# Shaping a nanobody against the toxin HicA

The target was the toxin HicA from an Actinomycetes bacterium: MKKIEKSLRNLRNNPENAQFAELLAVCVYFFGKPHRHGGSHIVFRTGLLEDPRIVIQARGKSAMGYQVRQLLMLIDKMERDSSHD

The starting binder was a 126-residue nanobody: QVQLQESGGGLVQAGGSLRLSCAASGSIDSIDAVGWYRQAPGKEREFVAGIPGFRITKYADSVKGRFTISRDNAKNTVYLQMNSLKPEDTAVYYCAVLKSEGVLQALSRLEAYNYWGQGTQVTVSS

In silico complex, binder last:
């Protein structure tokens, strides 16, 4: 199993207790190199009209659960939109 | 290292259908971005359809509803089903694979793709 597949599975299984490194890795996989916007925020440009940015930040080694849920909702929406053809 | 070979192009009447195949010499995984691009004479290569990863599909507005991209990872093959073809669909069609990161951004950035096929000609007569 590829590392990104495992990371995405881990995020889906337990978004409230996710590791920041896994959230970051999945964001980089989809959106490429991030931009820092001062302070501790890491910003990704998505290239998507409705969801143009994703902002993440670490709390120690942990991801913030709502940021994980935001990423997962975007991925799930893209997959759902694709299944309706 | 992946080598890509397109097939299935040809001459077809407007309103017809063609199915393009892109065979890969190496593995194409669910995390790899794959796409179809086309280039008409005198024009820039443009995005047609892509799978930027997993089960996500994206289409250019000009082909939405008429073309369907799919892949069979067990066969290391990417497909483009083209229905309701129009003369403006005439072009050389290329498949591409990205085995890196930024898979959603790659759809608009041709230089991001690691591997390209040699192309297959599609000609739609009126």
């Amino acid at each position: 199993m590829k590392k990104i597949e495992k990371s995405l599975r881990n995020l889906r299984n337990n978004p409230e207790n996710a590791q920041f490194a896994e959230l970051l890795a999945v964001c980089v996989y989809f959106f490429g190199k991030p931009h820092r916007h001062g302070g501790s925020h890491i910003v990704f440009r998505t290239g998507l009209l409705e969801d143009p940015r994703i902002v993440i930040q670490a709390r120690g080694k942990s991801a913030m659960g709502y940021q994980v849920r935001q990423l997962l909702m975007l991925i799930d929406k893209m997959e759902r939109d694709s299944s309706h053809d | 290292q992946v080598q890509l070979q397109e097939s299935g192009g040809g001459l077809v009447q407007a309103g017809g259908s063609l199915r393009l195949s892109c065979a890969a010499s190496g593995s194409i995984d669910s995390i790899d971005a794959v796409g179809w691009y086309r280039q008409a004479p005198g024009k820039e290569r443009e995005f047609v359809a892509g799978i930027p990863g997993f089960r996500i599909t994206k289409y250019a507005d000009s082909v939405k509803g008429r073309f369907t991209i799919s892949r069979d990872n067990a066969k290391n093959t990417v497909y483009l089903q083209m229905n309701s073809l129009k003369p403006e669909d005439t072009a050389v069609y290329y498949c591409a694979v990205l085995k890196s990161e930024g898979v959603l951004q790659a759809l608009s950035r041709l230089e991001a793709y690691n591997y390209w096929g040699q192309g297959t000609q599609v000609t739609v007569s009126s």

The site centred on the target's helical Val28, Tyr29, Phe30 and Phe31. Around them lay Glu5, Met78, Glu79 and Ser82, also in helices, and a strand and loop running from Arg45 to Leu48. All three binding loops of the nanobody (CDR1 to CDR3) reached this surface. Residues are numbered sequentially along each chain, without an antibody numbering scheme.

Nothing was tested at the bench: every structure and binding effect here is a model's prediction. Each mutant was made from, and compared with, the best design so far, called the baseline.

## Mutant 1: Ile31, Val34, Glu101 and Gln105

The nanobody took four replacements: isoleucine 31 to leucine, valine 34 to methionine, glutamate 101 to glycine and glutamine 105 to glutamate. On the target, Ile31 had touched Lys2, Glu5 and Tyr29, Glu101 had met Val28, and Gln105 had reached Phe31, Arg45 and Thr46. Val34 had no lasting partner.

The mutant ranked far worse and was dropped. The model could not place it reliably, and no single replacement could be blamed.

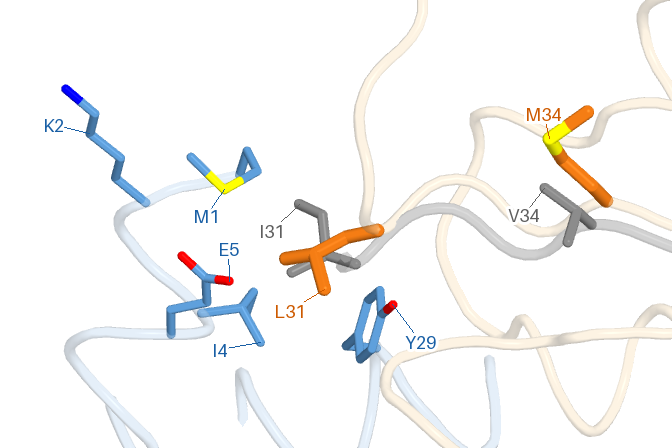
Isoleucine 31 to leucine and valine 34 to methionine (old side chains gray, new orange), with target Lys2, Glu5 and Tyr29 in blue. Each close-up shows one of several predicted models, with close polar atoms joined by dashes; the text follows the consensus of the predictions, so the two can differ.

## Mutant 2: Asn114

Asparagine 114 to aspartate changed a CDR3 residue that stayed clear of the target. The result was a better predicted binder and became the baseline. Aspartate made no lasting contact either, so the contacts left the gain unexplained.

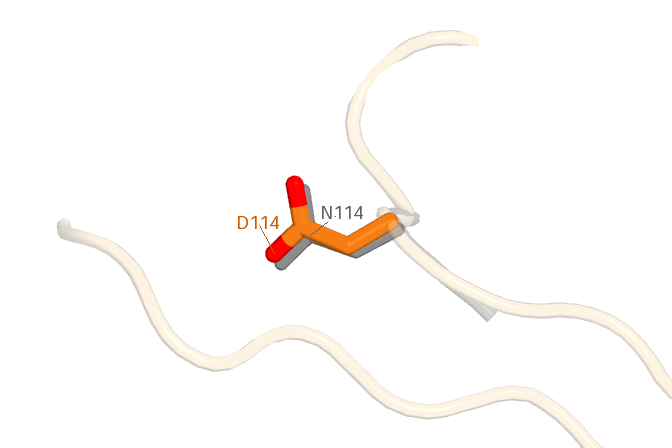
Asparagine 114 to aspartate, with no target residue near enough to draw.

## Mutant 3: Asp32

Aspartate 32 to asparagine removed a charge from CDR1, at a position with no regular partner. The modelled interaction got stronger, and the replacement was kept.

Asn32 lay against target Tyr29 and made a backbone hydrogen bond with it, while the nanobody's Arg55 gained one with target Glu79. Binder Asp29 and Ser30 let go of target Lys2 and Glu5. A neutral amide probably sat more comfortably beside the aromatic ring than a carboxylate had.

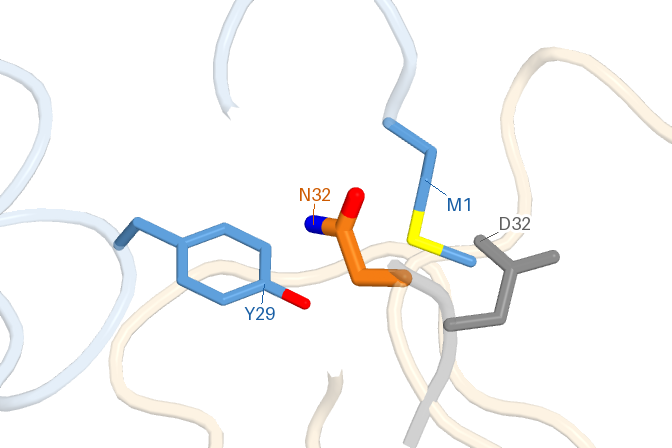
Aspartate 32 to asparagine, with target Met1 and Tyr29.

## Mutant 4: Ile56

Isoleucine 56 to leucine reshaped a CDR2 side chain resting on target Phe30, Met78 and Glu79. It ranked worse and was set aside.

Leucine kept those partners, and binder Lys64 reached target Asp85, but the bond between binder Arg55 and target Glu79 disappeared. Isoleucine's branch close to the backbone may have held the loop in a better shape.

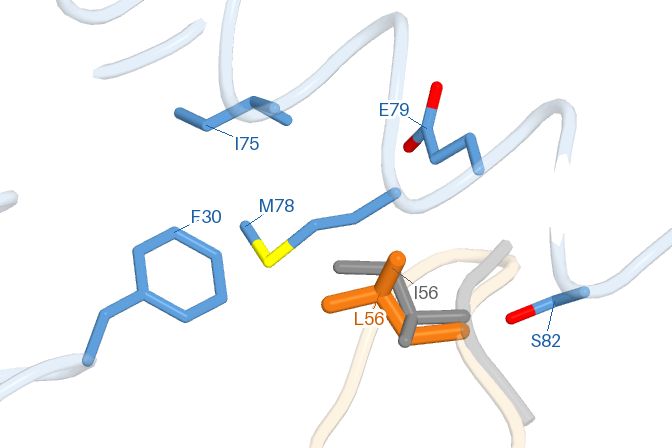
Isoleucine 56 to leucine, with target Phe30, Met78 and Glu79.

## Mutant 5: Glu101

Glutamate 101 to glycine, now alone, removed a CDR3 side chain lying against target Val28 and Tyr29. By the model, this mutant was far less likely to bind, and the baseline stood.

Glycine only grazed those residues, and binder Arg55 lost its bond to target Glu79. Lost packing and a looser loop were plausible causes in this background.

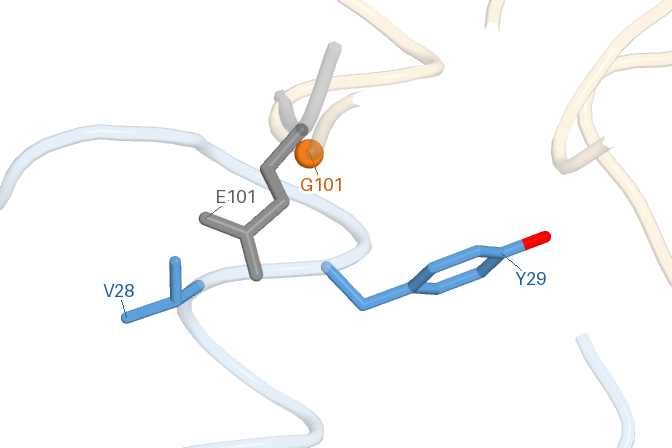
Glutamate 101 to glycine, with target Val28 and Tyr29.

## Mutant 6: Leu104

Leucine 104 to phenylalanine enlarged a CDR3 residue that touched target Phe30, Phe31 and Met78. This gave a poorer predicted binder, which was discarded.

The backbone bond to target Phe30 survived, but the ring settled against Leu48 and Met78, giving up the packing with both phenylalanines. Binder Arg55 lost its bond to target Glu79, and binder Glu101 left Tyr29. The ring was probably too bulky for this hydrophobic spot.

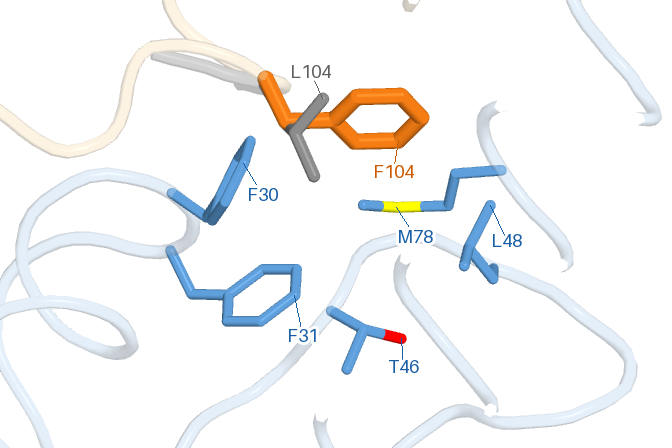
Leucine 104 to phenylalanine, with target Phe30, Phe31, Leu48 and Met78.

## Mutant 7: Pro52, Gly53, Glu101 and Leu104

This mutant combined proline 52 to isoleucine, glycine 53 to leucine, glutamate 101 to glycine and leucine 104 to valine. In CDR2, Pro52 had a backbone hydrogen bond with target Tyr29, which Gly53 only brushed. Glu101 lay against target Val28 and Tyr29, and Leu104 against Phe30, Phe31 and Met78.

It ranked better, and all four replacements entered the baseline.

Ile52 and Leu53 both covered target Tyr29 and Phe30, while Val104 kept leucine's partners and added Leu48. Gly101 made only glancing contact. Binder Gln105 gained packing with target Thr46 and Gly47, and binder Phe54 withdrew from Ile4, Leu8 and Tyr29. Better burial of the aromatic rings may have offset a glycine that was costly alone, but no replacement could be credited individually.

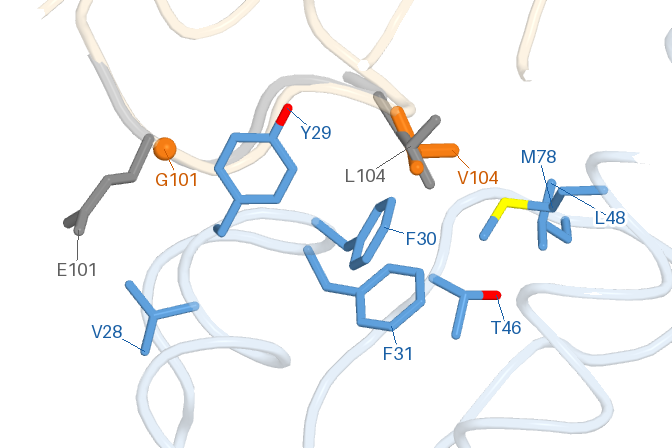
Leucine 104 to valine and glutamate 101 to glycine, with target Val28, Tyr29, Phe30, Phe31, Leu48 and Met78.

## Mutant 8: Arg55

Arginine 55 to glutamine neutralised a CDR2 residue leaning on target Glu79. The mutant ranked about the same, so arginine stayed. Gln55 traded that contact for a backbone hydrogen bond with target Ser82, suggesting that the positive charge was dispensable.

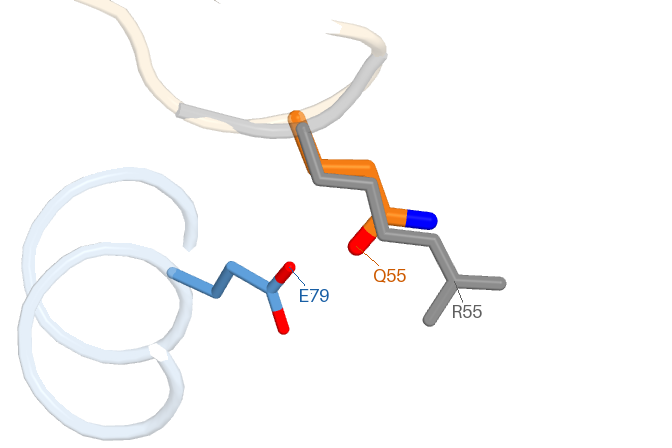
Arginine 55 to glutamine, with target Glu79.

## Mutant 9: Ile56

Isoleucine 56 to lysine put a charge on the residue contacting target Phe30, Met78 and Glu79. The modelled interaction got much weaker, and lysine was rejected.

No dependable binding arrangement emerged. Although the target's acidic Glu79 was close, this position apparently needed a well-fitted hydrophobic group against Phe30 and Met78.

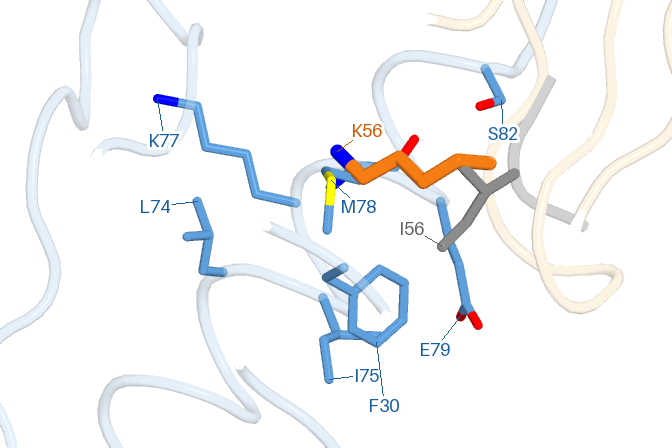
Isoleucine 56 to lysine, laid onto the baseline's pose, with target Phe30, Met78 and Glu79.

## Mutant 10: Val104

Valine 104 to alanine trimmed the side chain nestled among target Phe30, Phe31, Leu48 and Met78. It was a far poorer predicted binder, and valine remained.

Alanine held the backbone bond and both phenylalanines but fell short of Leu48 and Met78. Binder Ile52 also slipped off target Tyr29. A methyl group probably left the hollow underfilled.

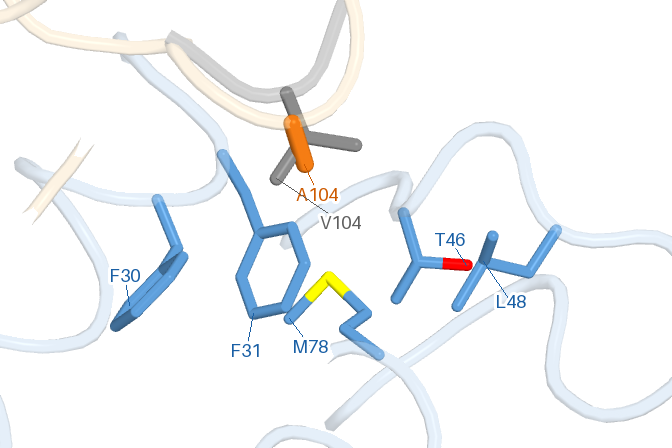
Valine 104 to alanine, with target Phe30, Phe31, Leu48 and Met78.

## Mutant 11: Gly101

Glycine 101 to tryptophan added a large ring where the nanobody skimmed target Val28, Tyr29 and Gly32. It ranked far worse and went no further. The model found no convincing complex, perhaps because the ring crowded the target's helix or distorted CDR3.

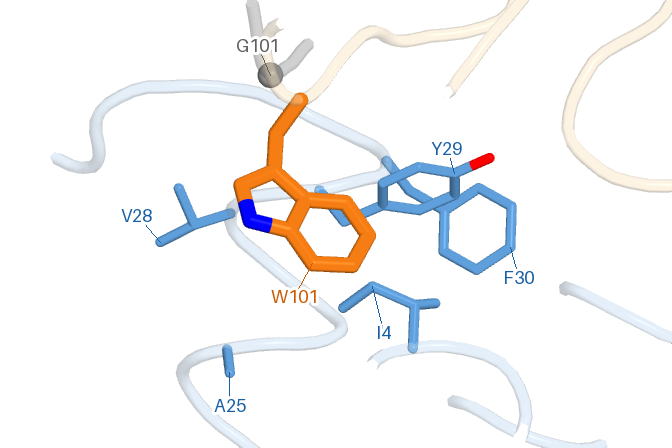
Glycine 101 to tryptophan, laid onto the baseline's pose, with target Ala25, Val28 and Tyr29.

## Mutant 12: Val104

Valine 104 to isoleucine added one carbon amid target Phe30, Phe31, Leu48 and Met78. The model judged this mutant less likely to bind, so it was not kept.

Isoleucine lost target Leu48 while retaining the rest. Together with the alanine result, this suggested a hollow closely matched to valine.

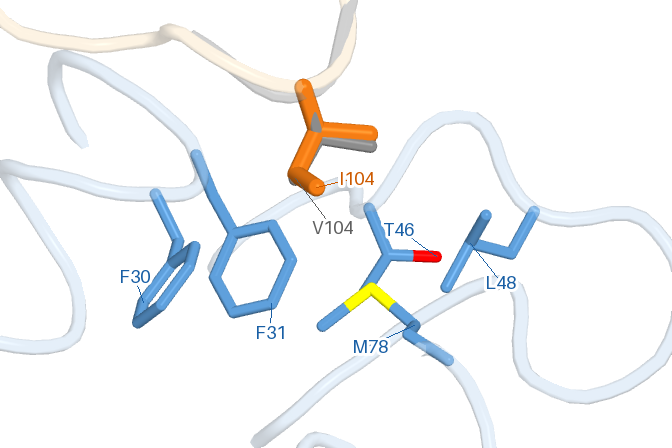
Valine 104 to isoleucine, with target Phe30, Phe31, Leu48 and Met78.

## Mutant 13: Phe54

Phenylalanine 54 to tyrosine added a hydroxyl to the CDR2 ring resting on target Glu5. The modelled interaction became much weaker, leaving the baseline unchanged.

Tyr54 kept that contact and even hydrogen-bonded to Glu5, while binder Gln105 shifted from target Gly47 to Phe31. These contacts did not explain so large a loss.

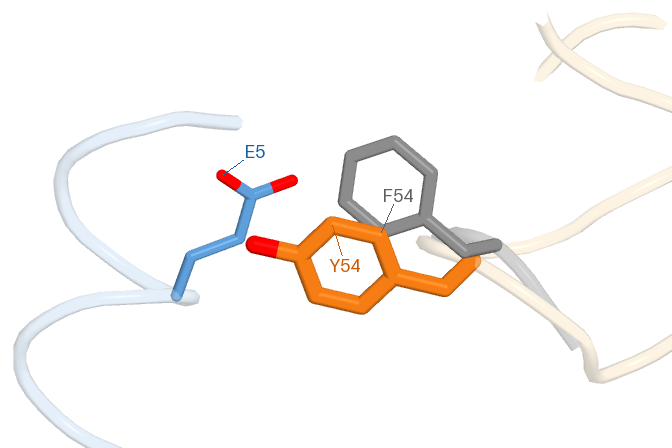
Phenylalanine 54 to tyrosine, with target Glu5.

## Mutant 14: Leu53

Leucine 53 to lysine brought a charge to the residue covering target Tyr29 and Phe30. The mutant ranked far worse and was abandoned.

Its position on the target was uncertain. Lysine would probably have been costly to bury against those rings, and it lacked leucine's compact hydrophobic shape.

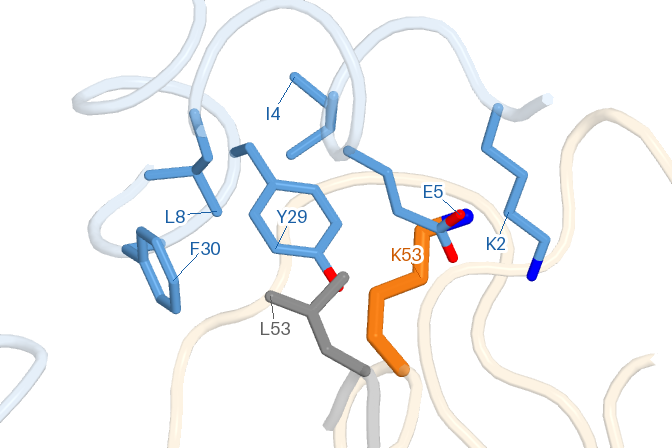
Leucine 53 to lysine, laid onto the baseline's pose, with target Glu5, Leu8, Tyr29 and Phe30.

## Mutant 15: Gly102

Glycine 102 to alanine added a methyl where the CDR3 backbone hydrogen-bonded to the backbone of target Val28 and Tyr29. By the model, binding became far less likely, and glycine stayed.

The complex could not be modelled with confidence. So close an approach may have left no room for a side chain, or required backbone angles that favor glycine.

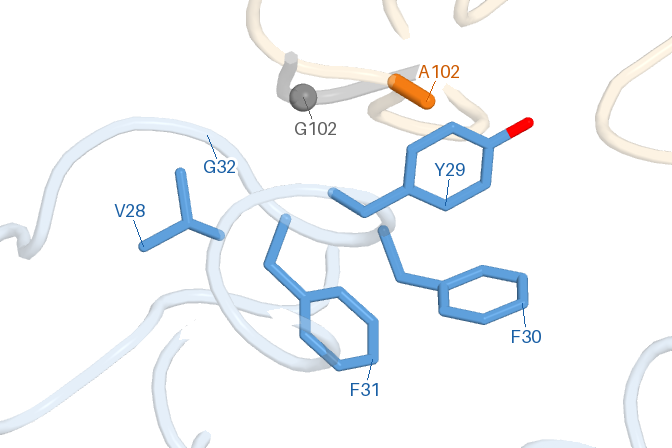
Glycine 102 to alanine, with target Val28, Tyr29, Phe30, Phe31 and Gly32.

## Mutant 16: Phe54

Phenylalanine 54 to methionine swapped the ring beside target Glu5 for a flexible chain. A far poorer predicted binder resulted, and it was dropped.

The model gave no trustworthy placement. Since tyrosine had also fared badly, the position seemed to prefer a rigid, wholly nonpolar ring, possibly to support CDR2 itself.

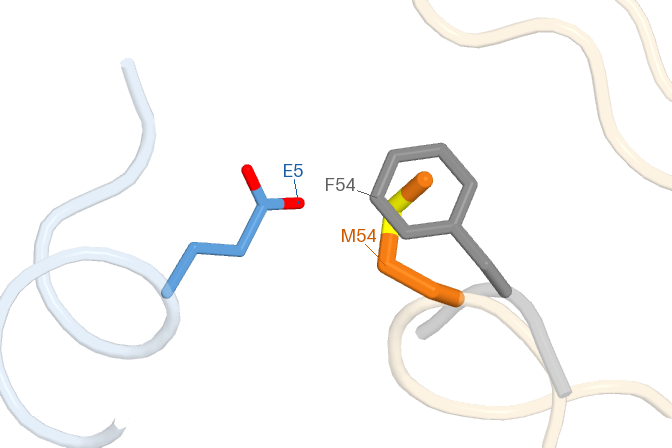
Phenylalanine 54 to methionine, laid onto the baseline's pose, with target Glu5.

## Mutant 17: Gly102

Glycine 102 to glutamate placed an acidic side chain at the backbone pairing with target Val28 and Tyr29. It ranked far worse and was rejected. As with alanine, no reliable complex appeared, which pointed to space or backbone geometry more than charge.

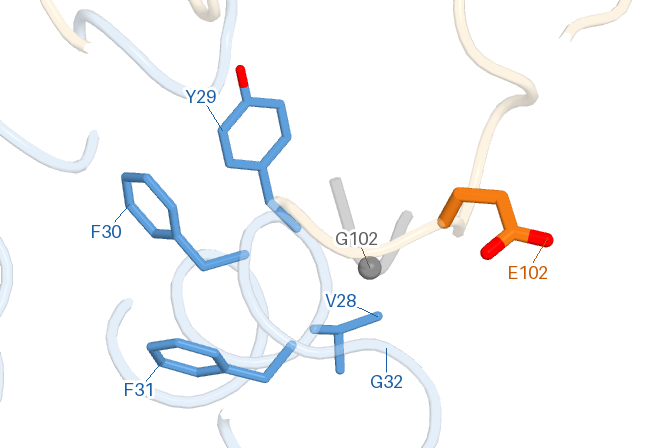
Glycine 102 to glutamate, laid onto the baseline's pose, with target Val28, Tyr29 and Gly32.

## Mutant 18: Arg55

Arginine 55 to phenylalanine made the residue against target Glu79 aromatic. The modelled interaction got much weaker, and arginine was retained.

Phe55 touched target Ile75 and Glu79, but binder Ile56 lost its own contact with Glu79. Given that glutamine was tolerated, this spot probably suited a flexible polar side chain.

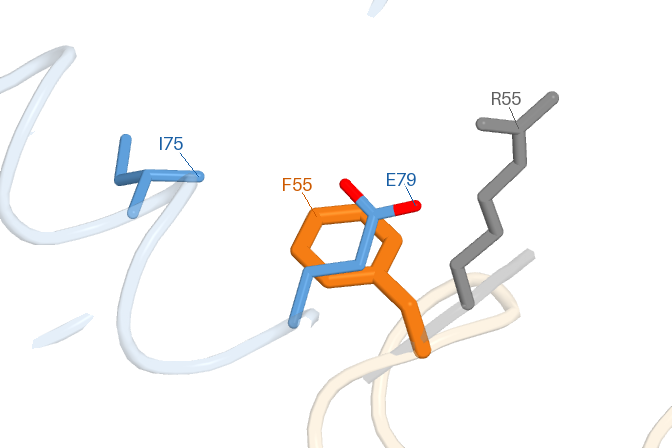
Arginine 55 to phenylalanine, with target Ile75 and Glu79.

## The final design

The best design overall was mutant 7, a far better predicted binder than the start, with a confidently modelled interface. It carried Asn32, Ile52, Leu53, Gly101, Val104 and Asp114.

Its sequence was: QVQLQESGGGLVQAGGSLRLSCAASGSIDSINAVGWYRQAPGKEREFVAGIILFRITKYADSVKGRFTISRDNAKNTVYLQMNSLKPEDTAVYYCAVLKSGGVVQALSRLEAYDYWGQGTQVTVSS

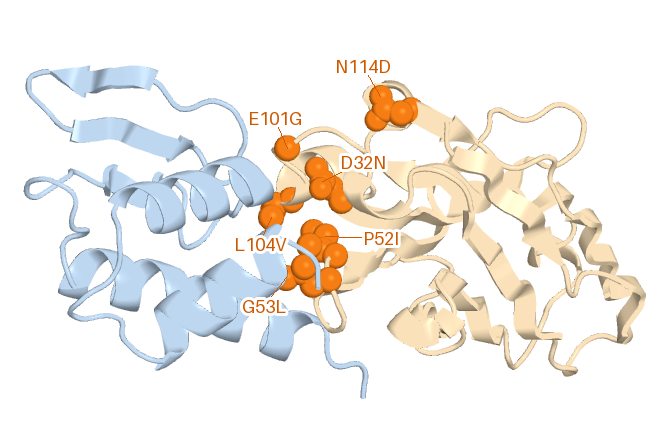
The whole final complex, with the target pale blue, the binder pale orange and the side chains that differ from the start as orange spheres.

## What HicA wants from a binder

The predictions favored hydrophobic cover for the target's Tyr29 and Phe30, supplied by the nanobody's Ile52, Leu53, Ile56 and Val103, with neutral Asn32 alongside. They also favored close pairing between the backbone of binder residues 102 to 104 and that of target residues 28 to 30, with glycine at 102.

Fit mattered as much as hydrophobicity. Valine at binder position 104 suited the hollow formed by target Phe30, Phe31, Leu48 and Met78, and isoleucine outranked leucine at 56. Position 54 preferred phenylalanine, and 55 accepted arginine or glutamine. At the edges, binder Thr57 and Gln105 hydrogen-bonded to target Ser82 and Arg45, though neither was varied alone. Aspartate was favored at 114 for reasons the contacts did not show.

The predictions argued against lysine at binder positions 53 and 56, a side chain at 102, tryptophan at 101, and phenylalanine at 55 or 104. Glycine at 101 fared well only alongside Ile52, Leu53 and Val104, so it should not be copied on its own.